# Shaping a nanobody to the strands of a DUF177 protein

Let us begin with a lysine. It sits on a strand of our target, a DUF177 domain-containing protein from Helicobacter, where a nanobody both packs against it and pairs with its backbone. All the structures and binding effects we discuss are computed predictions, not measurements.

Here is the target: MKLEMRKIASNVPKKISLEYEGVSLEGEVVRLNGKIFRLNARIKGELMLVCSLSGKEFKRQIDEPLVLHVSDGVWDMQSQSLGFDNLDVIESFNGFIDLSEILRSEVESIKLDYHYTD

And here is the starting nanobody: EVQLLESGGGEVQPGGSLRLSCAASGFTFSGFLMSWYRQAPGKQREWVSTIGIFGITLYAESVKGRFTISRDNAKNTLYLQMSSLRAEDTAVYYCAAARPFDGVVDLENEDDYDYWGQGTLVTVKP

We number each chain sequentially, without an antibody scheme, which makes our lysine Lys15. The binder's framework Trp47 rests against it, CDR3 runs along the target from Lys14 to Glu19, and CDR2 covers the neighbouring target strands around Ser24, Glu26 and Lys44. Each round makes substitutions in the best design so far, which we call the parent.

## Round 1

Binding affinity following Ile53His + Val105His + Asp106Ala + Leu107Glu is predicted to be far lower. In the parent, CDR3's Val105 and Leu107 pair their backbones with target Ser17 and Lys15, Asp106 forms a salt bridge with target Lys14, and CDR2's Ile53 grazes the surface.

The variant has no reliable placement, so we cannot read its contacts. Polar replacements for valine and leucine may unsettle the strand pairing, but we cannot single out a cause. We keep the parent.

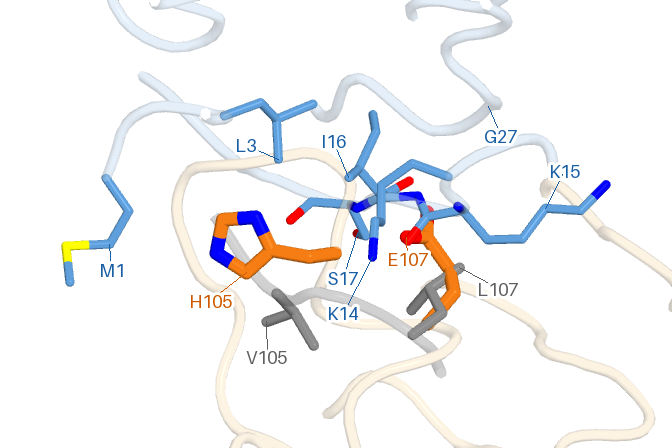
Leu107Glu + Val105His are laid onto the parent's pose near target Lys15, Ile16 and Ser17, with old side chains gray, new ones orange and target residues blue. Only one of the repeated predictions is pictured each time, with dashes for its possible hydrogen bonds; some don't hold up in repeat predictions, and the text doesn't count them.

## Round 2

The Gly52Arg + Leu58Gln + Pro100His + Phe101Lys variant is expected to lose much of its affinity. The parent's Pro100 lies against target Leu18 and Glu19, with a backbone hydrogen bond to the latter, and its Leu58 covers target Glu26 and Gly27. Binder Gly52 and Phe101 only brush target Glu26 and Glu19, respectively.

Positive charges near those glutamates sound attractive, yet no dependable complex emerges. Perhaps arginine cannot fit where glycine sits. The parent stays.

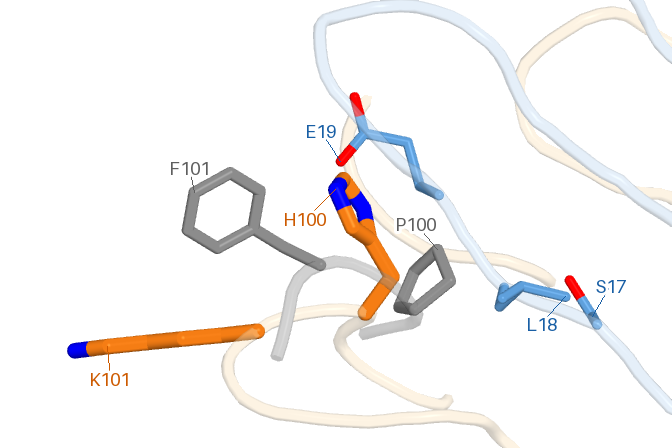
Pro100His + Phe101Lys are overlaid on the parent's pose beside target Ser17, Leu18 and Glu19.

## Round 3

Our model suggests that Val104Leu + Leu107Tyr severely hinders recognition of the target. The parent's Val104 nestles among target Met1, Ile16, Leu18 and Leu99, while its Leu107 lies on target Lys15 and Ile16. Both replacements are larger, and the variant cannot be positioned with confidence. We might infer that these CDR3 sites have little spare room, and we carry neither substitution forward.

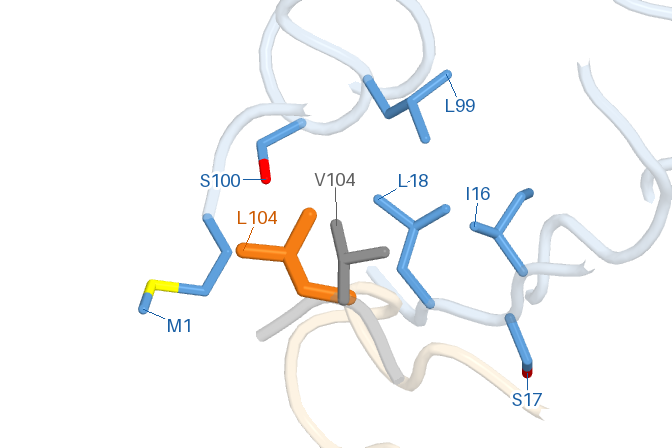
Val104Leu is superimposed on the parent's pose among target Met1, Ile16, Leu18 and Leu99.

## Round 4

Predicted affinity following Phe54Gly + Asp106Gln turns out higher. In CDR2, position 54 gives up its packing against target Gly22, Ser24, Lys44 and Gly45 but keeps its backbone hydrogen bond to Lys44, and binder Ile56 gains contact with target Ile43. In CDR3, position 106 trades the salt bridge to target Lys14 for packing against target Leu3.

The longer side chain at 106 may suit this spot, although the contacts do not fully explain the gain. This variant becomes the parent.

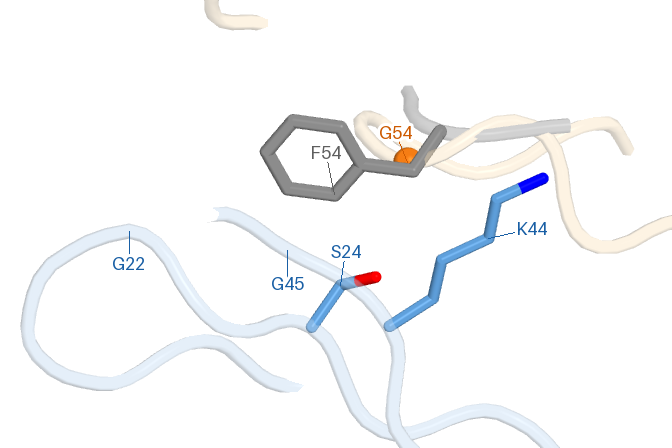
Phe54Gly is shown with target Gly22, Ser24, Lys44 and Gly45.

## Round 5

The Gly31Ser + Gly54His + Pro100Lys + Gln106Glu variant is predicted to gain affinity. Binder His54 restores packing against target Ser24, Lys44 and Gly45, keeps the backbone bond, and adds a hydrogen bond to the backbone of target Gly22. Meanwhile, Lys100 loses proline's hold on target Leu18 and Glu19, Glu106 only skims target Leu3 and its surroundings, and CDR1 position 31 has no lasting contact either way.

Histidine, a ring that can also hydrogen bond, is a plausible source of the gain, but it is not tested alone. All four substitutions pass into the new parent.

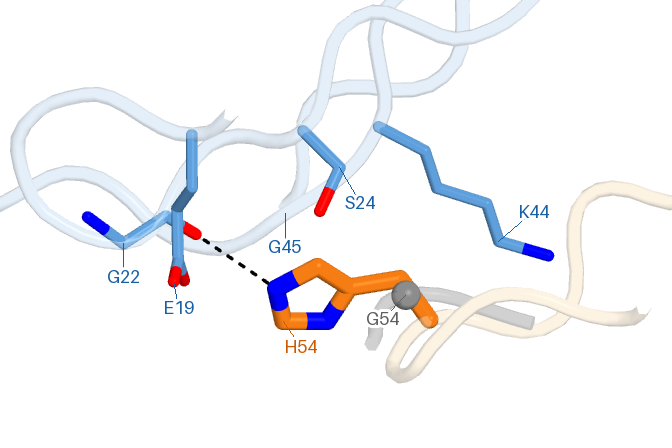
Gly54His is shown among target Glu19, Gly22, Ser24, Lys44 and Gly45.

## Round 6

Our model suggests that Gly52Leu + Ile56Val greatly impairs recognition. In the parent's CDR2, Gly52 sits just within reach of target Glu26, and Ile56 lies across target Glu26, Arg42 and Lys44, whose carbon stems offer a packing surface despite their charged tips. The variant yields no trustworthy pose. Crowding at 52, lost reach at 56, or both could be responsible, and we stay with the parent.

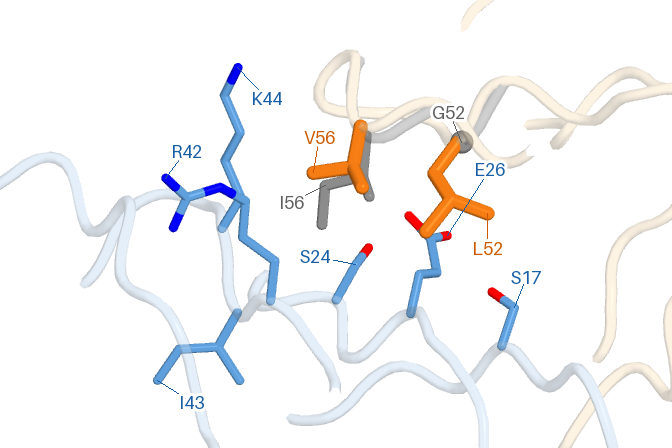
Ile56Val + Gly52Leu are laid onto the parent's pose near target Ser24, Glu26, Arg42 and Lys44.

## Round 7

Computed affinity following Leu107Lys + Glu108Lys is far lower. The parent's Leu107 pairs with the backbone of target Lys15 and leans on it and Ile16, while its Glu108 lightly touches target Pro13 and Lys15. We get no convincing complex for the variant. Placing lysines beside target Lys14 and Lys15 probably causes repulsion, on top of removing leucine's packing. The parent stands.

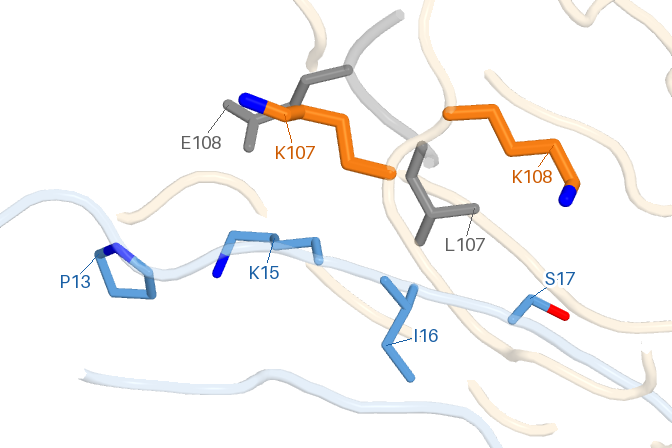
Leu107Lys + Glu108Lys are overlaid on the parent's pose by target Pro13, Lys15, Ile16 and Ser17.

## Round 8

The Leu58Asn + Phe101Lys variant is expected to lose affinity. In CDR2, position 58 exchanges its packing against target Glu26 and Gly27 for a hydrogen bond to target Lys15, and binder Glu106 settles against target Lys14. CDR3 position 101 makes no persistent contact before or after.

A surface hydrogen bond competes with water, so it may be poor payment for a hydrophobic side chain, though the lysine could also contribute to the loss. We keep neither substitution.

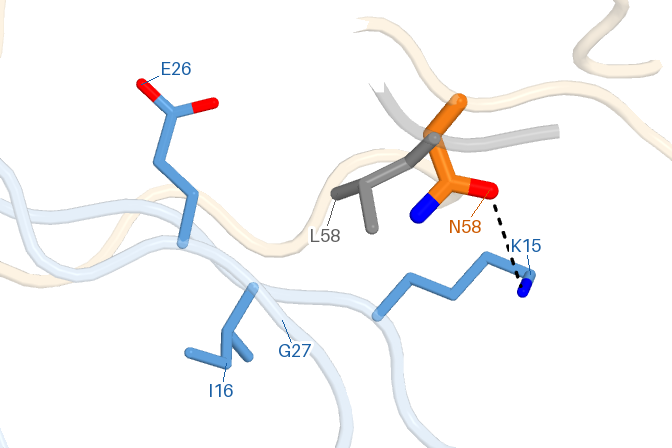
Leu58Asn is shown with target Lys15, Ile16, Glu26 and Gly27.

## Round 9

Our model suggests that Lys100Arg + Leu107Tyr strongly hinders recognition. Yet look at the contacts. Arg100 reaches target Glu19, which the lysine does not, and Tyr107 keeps leucine's interactions while adding packing against target Ser17 and a hydrogen bond to target Glu26. Binder Glu108 gains a salt bridge to target Lys15, and binder Leu58 shifts from target Glu26 and Gly27 onto that same lysine.

Added contacts evidently need not improve a design. Tyr107 also features in round 3, so its bulk may strain the fit. The parent remains.

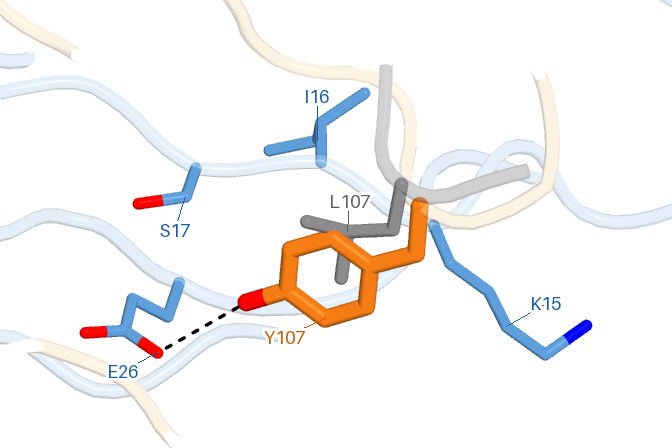
Leu107Tyr is shown beside target Lys15, Ile16, Ser17 and Glu26.

## Round 10

Modelled affinity following Tyr59Phe + Asp102Glu is essentially unchanged. CDR2 position 59 grazes target Lys15 with or without its hydroxyl, and CDR3 position 102 loses only a glancing contact with target Met1. These conservative changes at the rim appear to be tolerated, and we retain the parent.

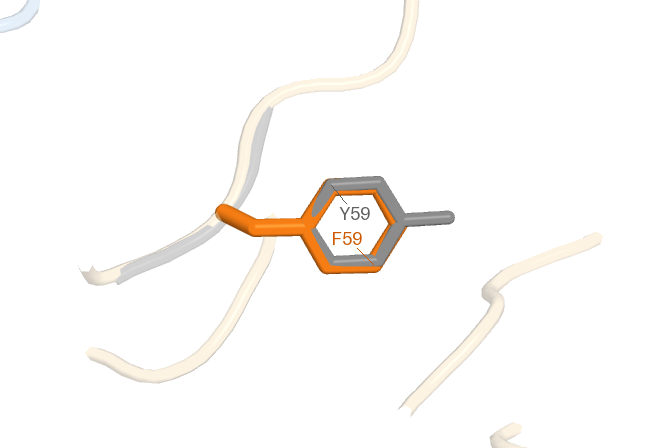
Tyr59Phe is shown with no target residue close enough to draw.

## Round 11

The Lys100Pro + Phe101Val variant is predicted to gain affinity. Neither CDR3 position holds the target steadily in the parent. Now Pro100 again lies on target Leu18 and Glu19 and bonds to the Glu19 backbone, while Val101 also packs against that glutamate. Binder Leu58 lets go of target Glu26 and Gly27, so those contacts seem dispensable.

Proline restricts the backbone and valine favors extended conformations, so together they may shape the loop to meet the strand. This is our new parent.

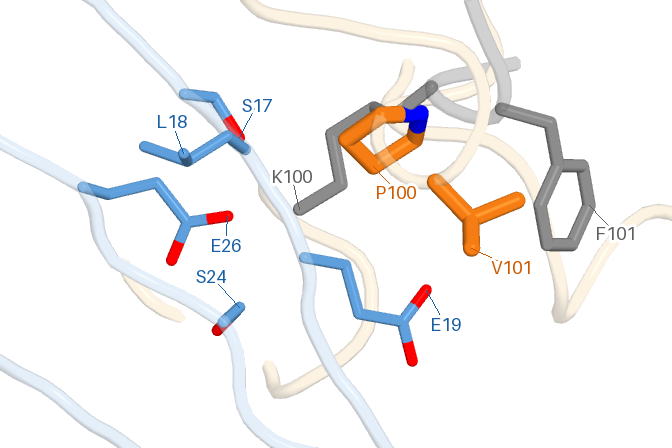
Lys100Pro + Phe101Val are shown along target Ser17, Leu18 and Glu19.

## Round 12

Our model suggests that Glu106Ala + Asp112Glu sharply weakens recognition. In this parent, CDR3 holds the target's N-terminus, with Glu106 against target Lys2 and Leu3 and Asp112 in a salt bridge with Lys2. Ala106 merely brushes target Lys15, and Glu112, despite keeping the charge, loses the bridge.

Binder Leu58 regains its earlier packing and binder Glu108 bonds to the backbone of target Lys15, but apparently neither makes up for releasing the N-terminus. We keep the parent.

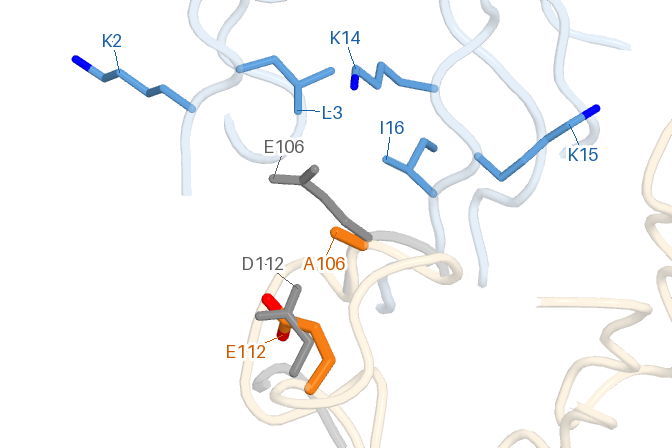
Glu106Ala + Asp112Glu are shown with target Lys2, Leu3, Lys14 and Lys15.

## Round 13

Binding affinity following Pro100Lys + Glu106Asp is computed to be far lower. Lys100 forfeits proline's packing and its backbone bond to target Glu19, and the shorter Asp106 leaves target Lys2 and Leu3 for a salt bridge with target Lys14. Binder Leu58 returns to target Glu26 and Gly27, while binder Lys64 comes near the like charge of target Lys15.

Read alongside rounds 4 and 11, this suggests a preference for proline at 100 and for reach at 106. The parent is unchanged.

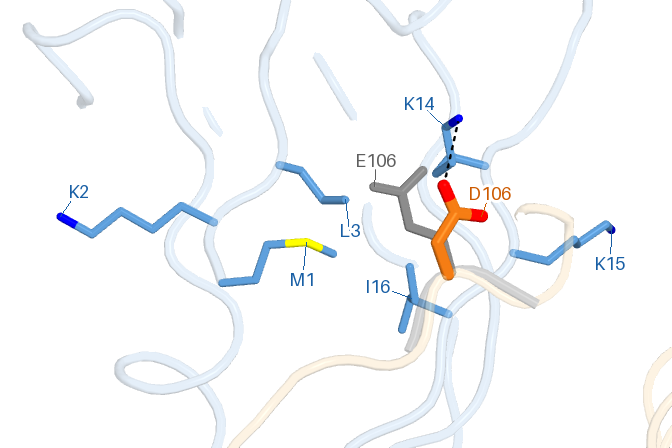
Glu106Asp is shown among target Lys2, Leu3, Lys14 and Lys15.

## Round 14

The Gly52Asn + Ile56Val variant is expected to lose a great deal of affinity. Where glycine hardly touches, Asn52 packs against target Glu26 and hydrogen bonds to it and Ser24, and binder His54 gains a bond to target Glu19. But Val56 no longer reaches target Arg42, and binder Pro100 loses both its contact with target Leu18 and its backbone bond to Glu19.

A side chain at 52 may lever CDR3 off its strand. Since Ile56Val is present both here and in round 6, we cannot separate the effects. Neither substitution goes forward.

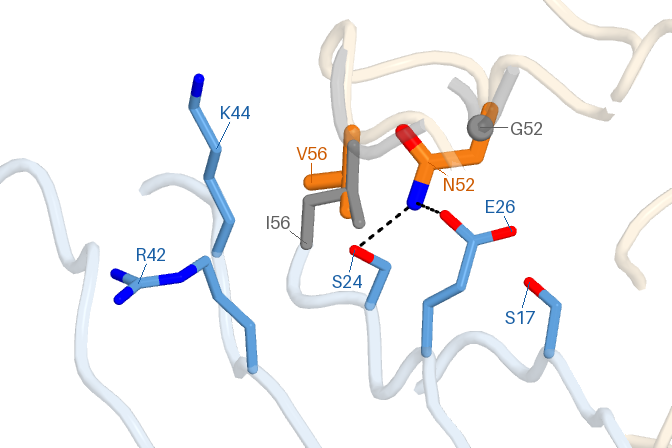
Ile56Val + Gly52Asn are shown with target Ser24, Glu26, Arg42 and Lys44.

## Round 15

Our model suggests that His54Phe + Pro100Gln + Val101Phe + Val105Ile hinders recognition. Phe54 spreads onto target Val23 but lacks histidine's hydrogen bond to target Gly22. Gln100 keeps proline's packing while swapping the backbone bond with target Glu19 for a hydrogen bond to target Ser17. Binder Phe101 and Ile53 fall away from Glu19, Ile105 preserves the backbone pairing with Ser17, and binder Leu58 recovers target Glu26 and Gly27.

The lost bonds to the target's backbone are a reasonable explanation, and the parent stays.

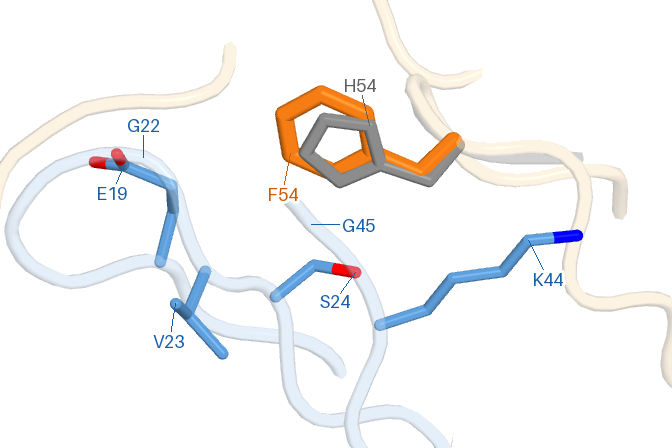
His54Phe is shown with target Gly22, Val23, Ser24, Lys44 and Gly45.

## What this target wants

The best design of the series comes from round 11, and its predicted binding is far better than the start's, with a confidently modelled interface. It differs from the start by Gly31Ser + Phe54His + Phe101Val + Asp106Glu.

Here is its sequence: EVQLLESGGGEVQPGGSLRLSCAASGFTFSSFLMSWYRQAPGKQREWVSTIGIHGITLYAESVKGRFTISRDNAKNTLYLQMSSLRAEDTAVYYCAAARPVDGVVELENEDDYDYWGQGTLVTVKP

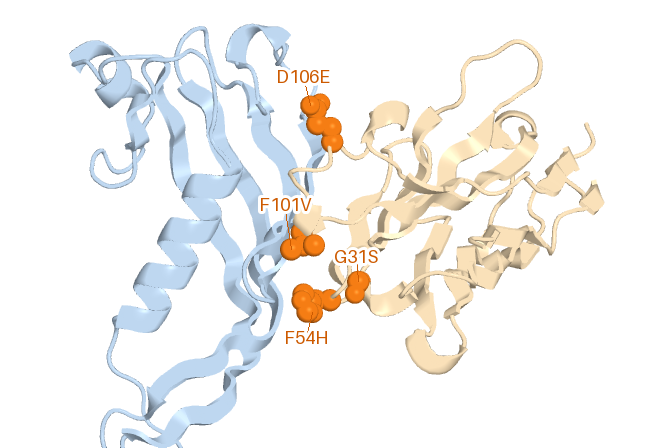
The whole final complex is shown with the target pale blue, the binder pale orange and the side chains that differ from the start as orange spheres.

Every round combines substitutions, so preferences at single positions remain inferences. Above all, the predictions favor a CDR3 that pairs backbone to backbone with the target strand, joining binder positions 100, 105 and 107 to target Glu19, Ser17 and Lys15. They favor proline at 100, compact valines at 101, 104 and 105, and leucine at 107, with binder Glu106 and Asp112 holding the target's N-terminus.

In CDR2, they favor glycine at 52, isoleucine at 53 against target Glu19, a ring that can hydrogen bond at 54, and isoleucine's full reach at 56. Binder Trp47 stays against target Lys15, though we never vary it.

The predictions argue against aromatic or charged residues at binder position 107, a short side chain at 106, and enlarging 52 while trimming 56. They also favor preserving the backbone pairing over adding side-chain bonds that come at its expense.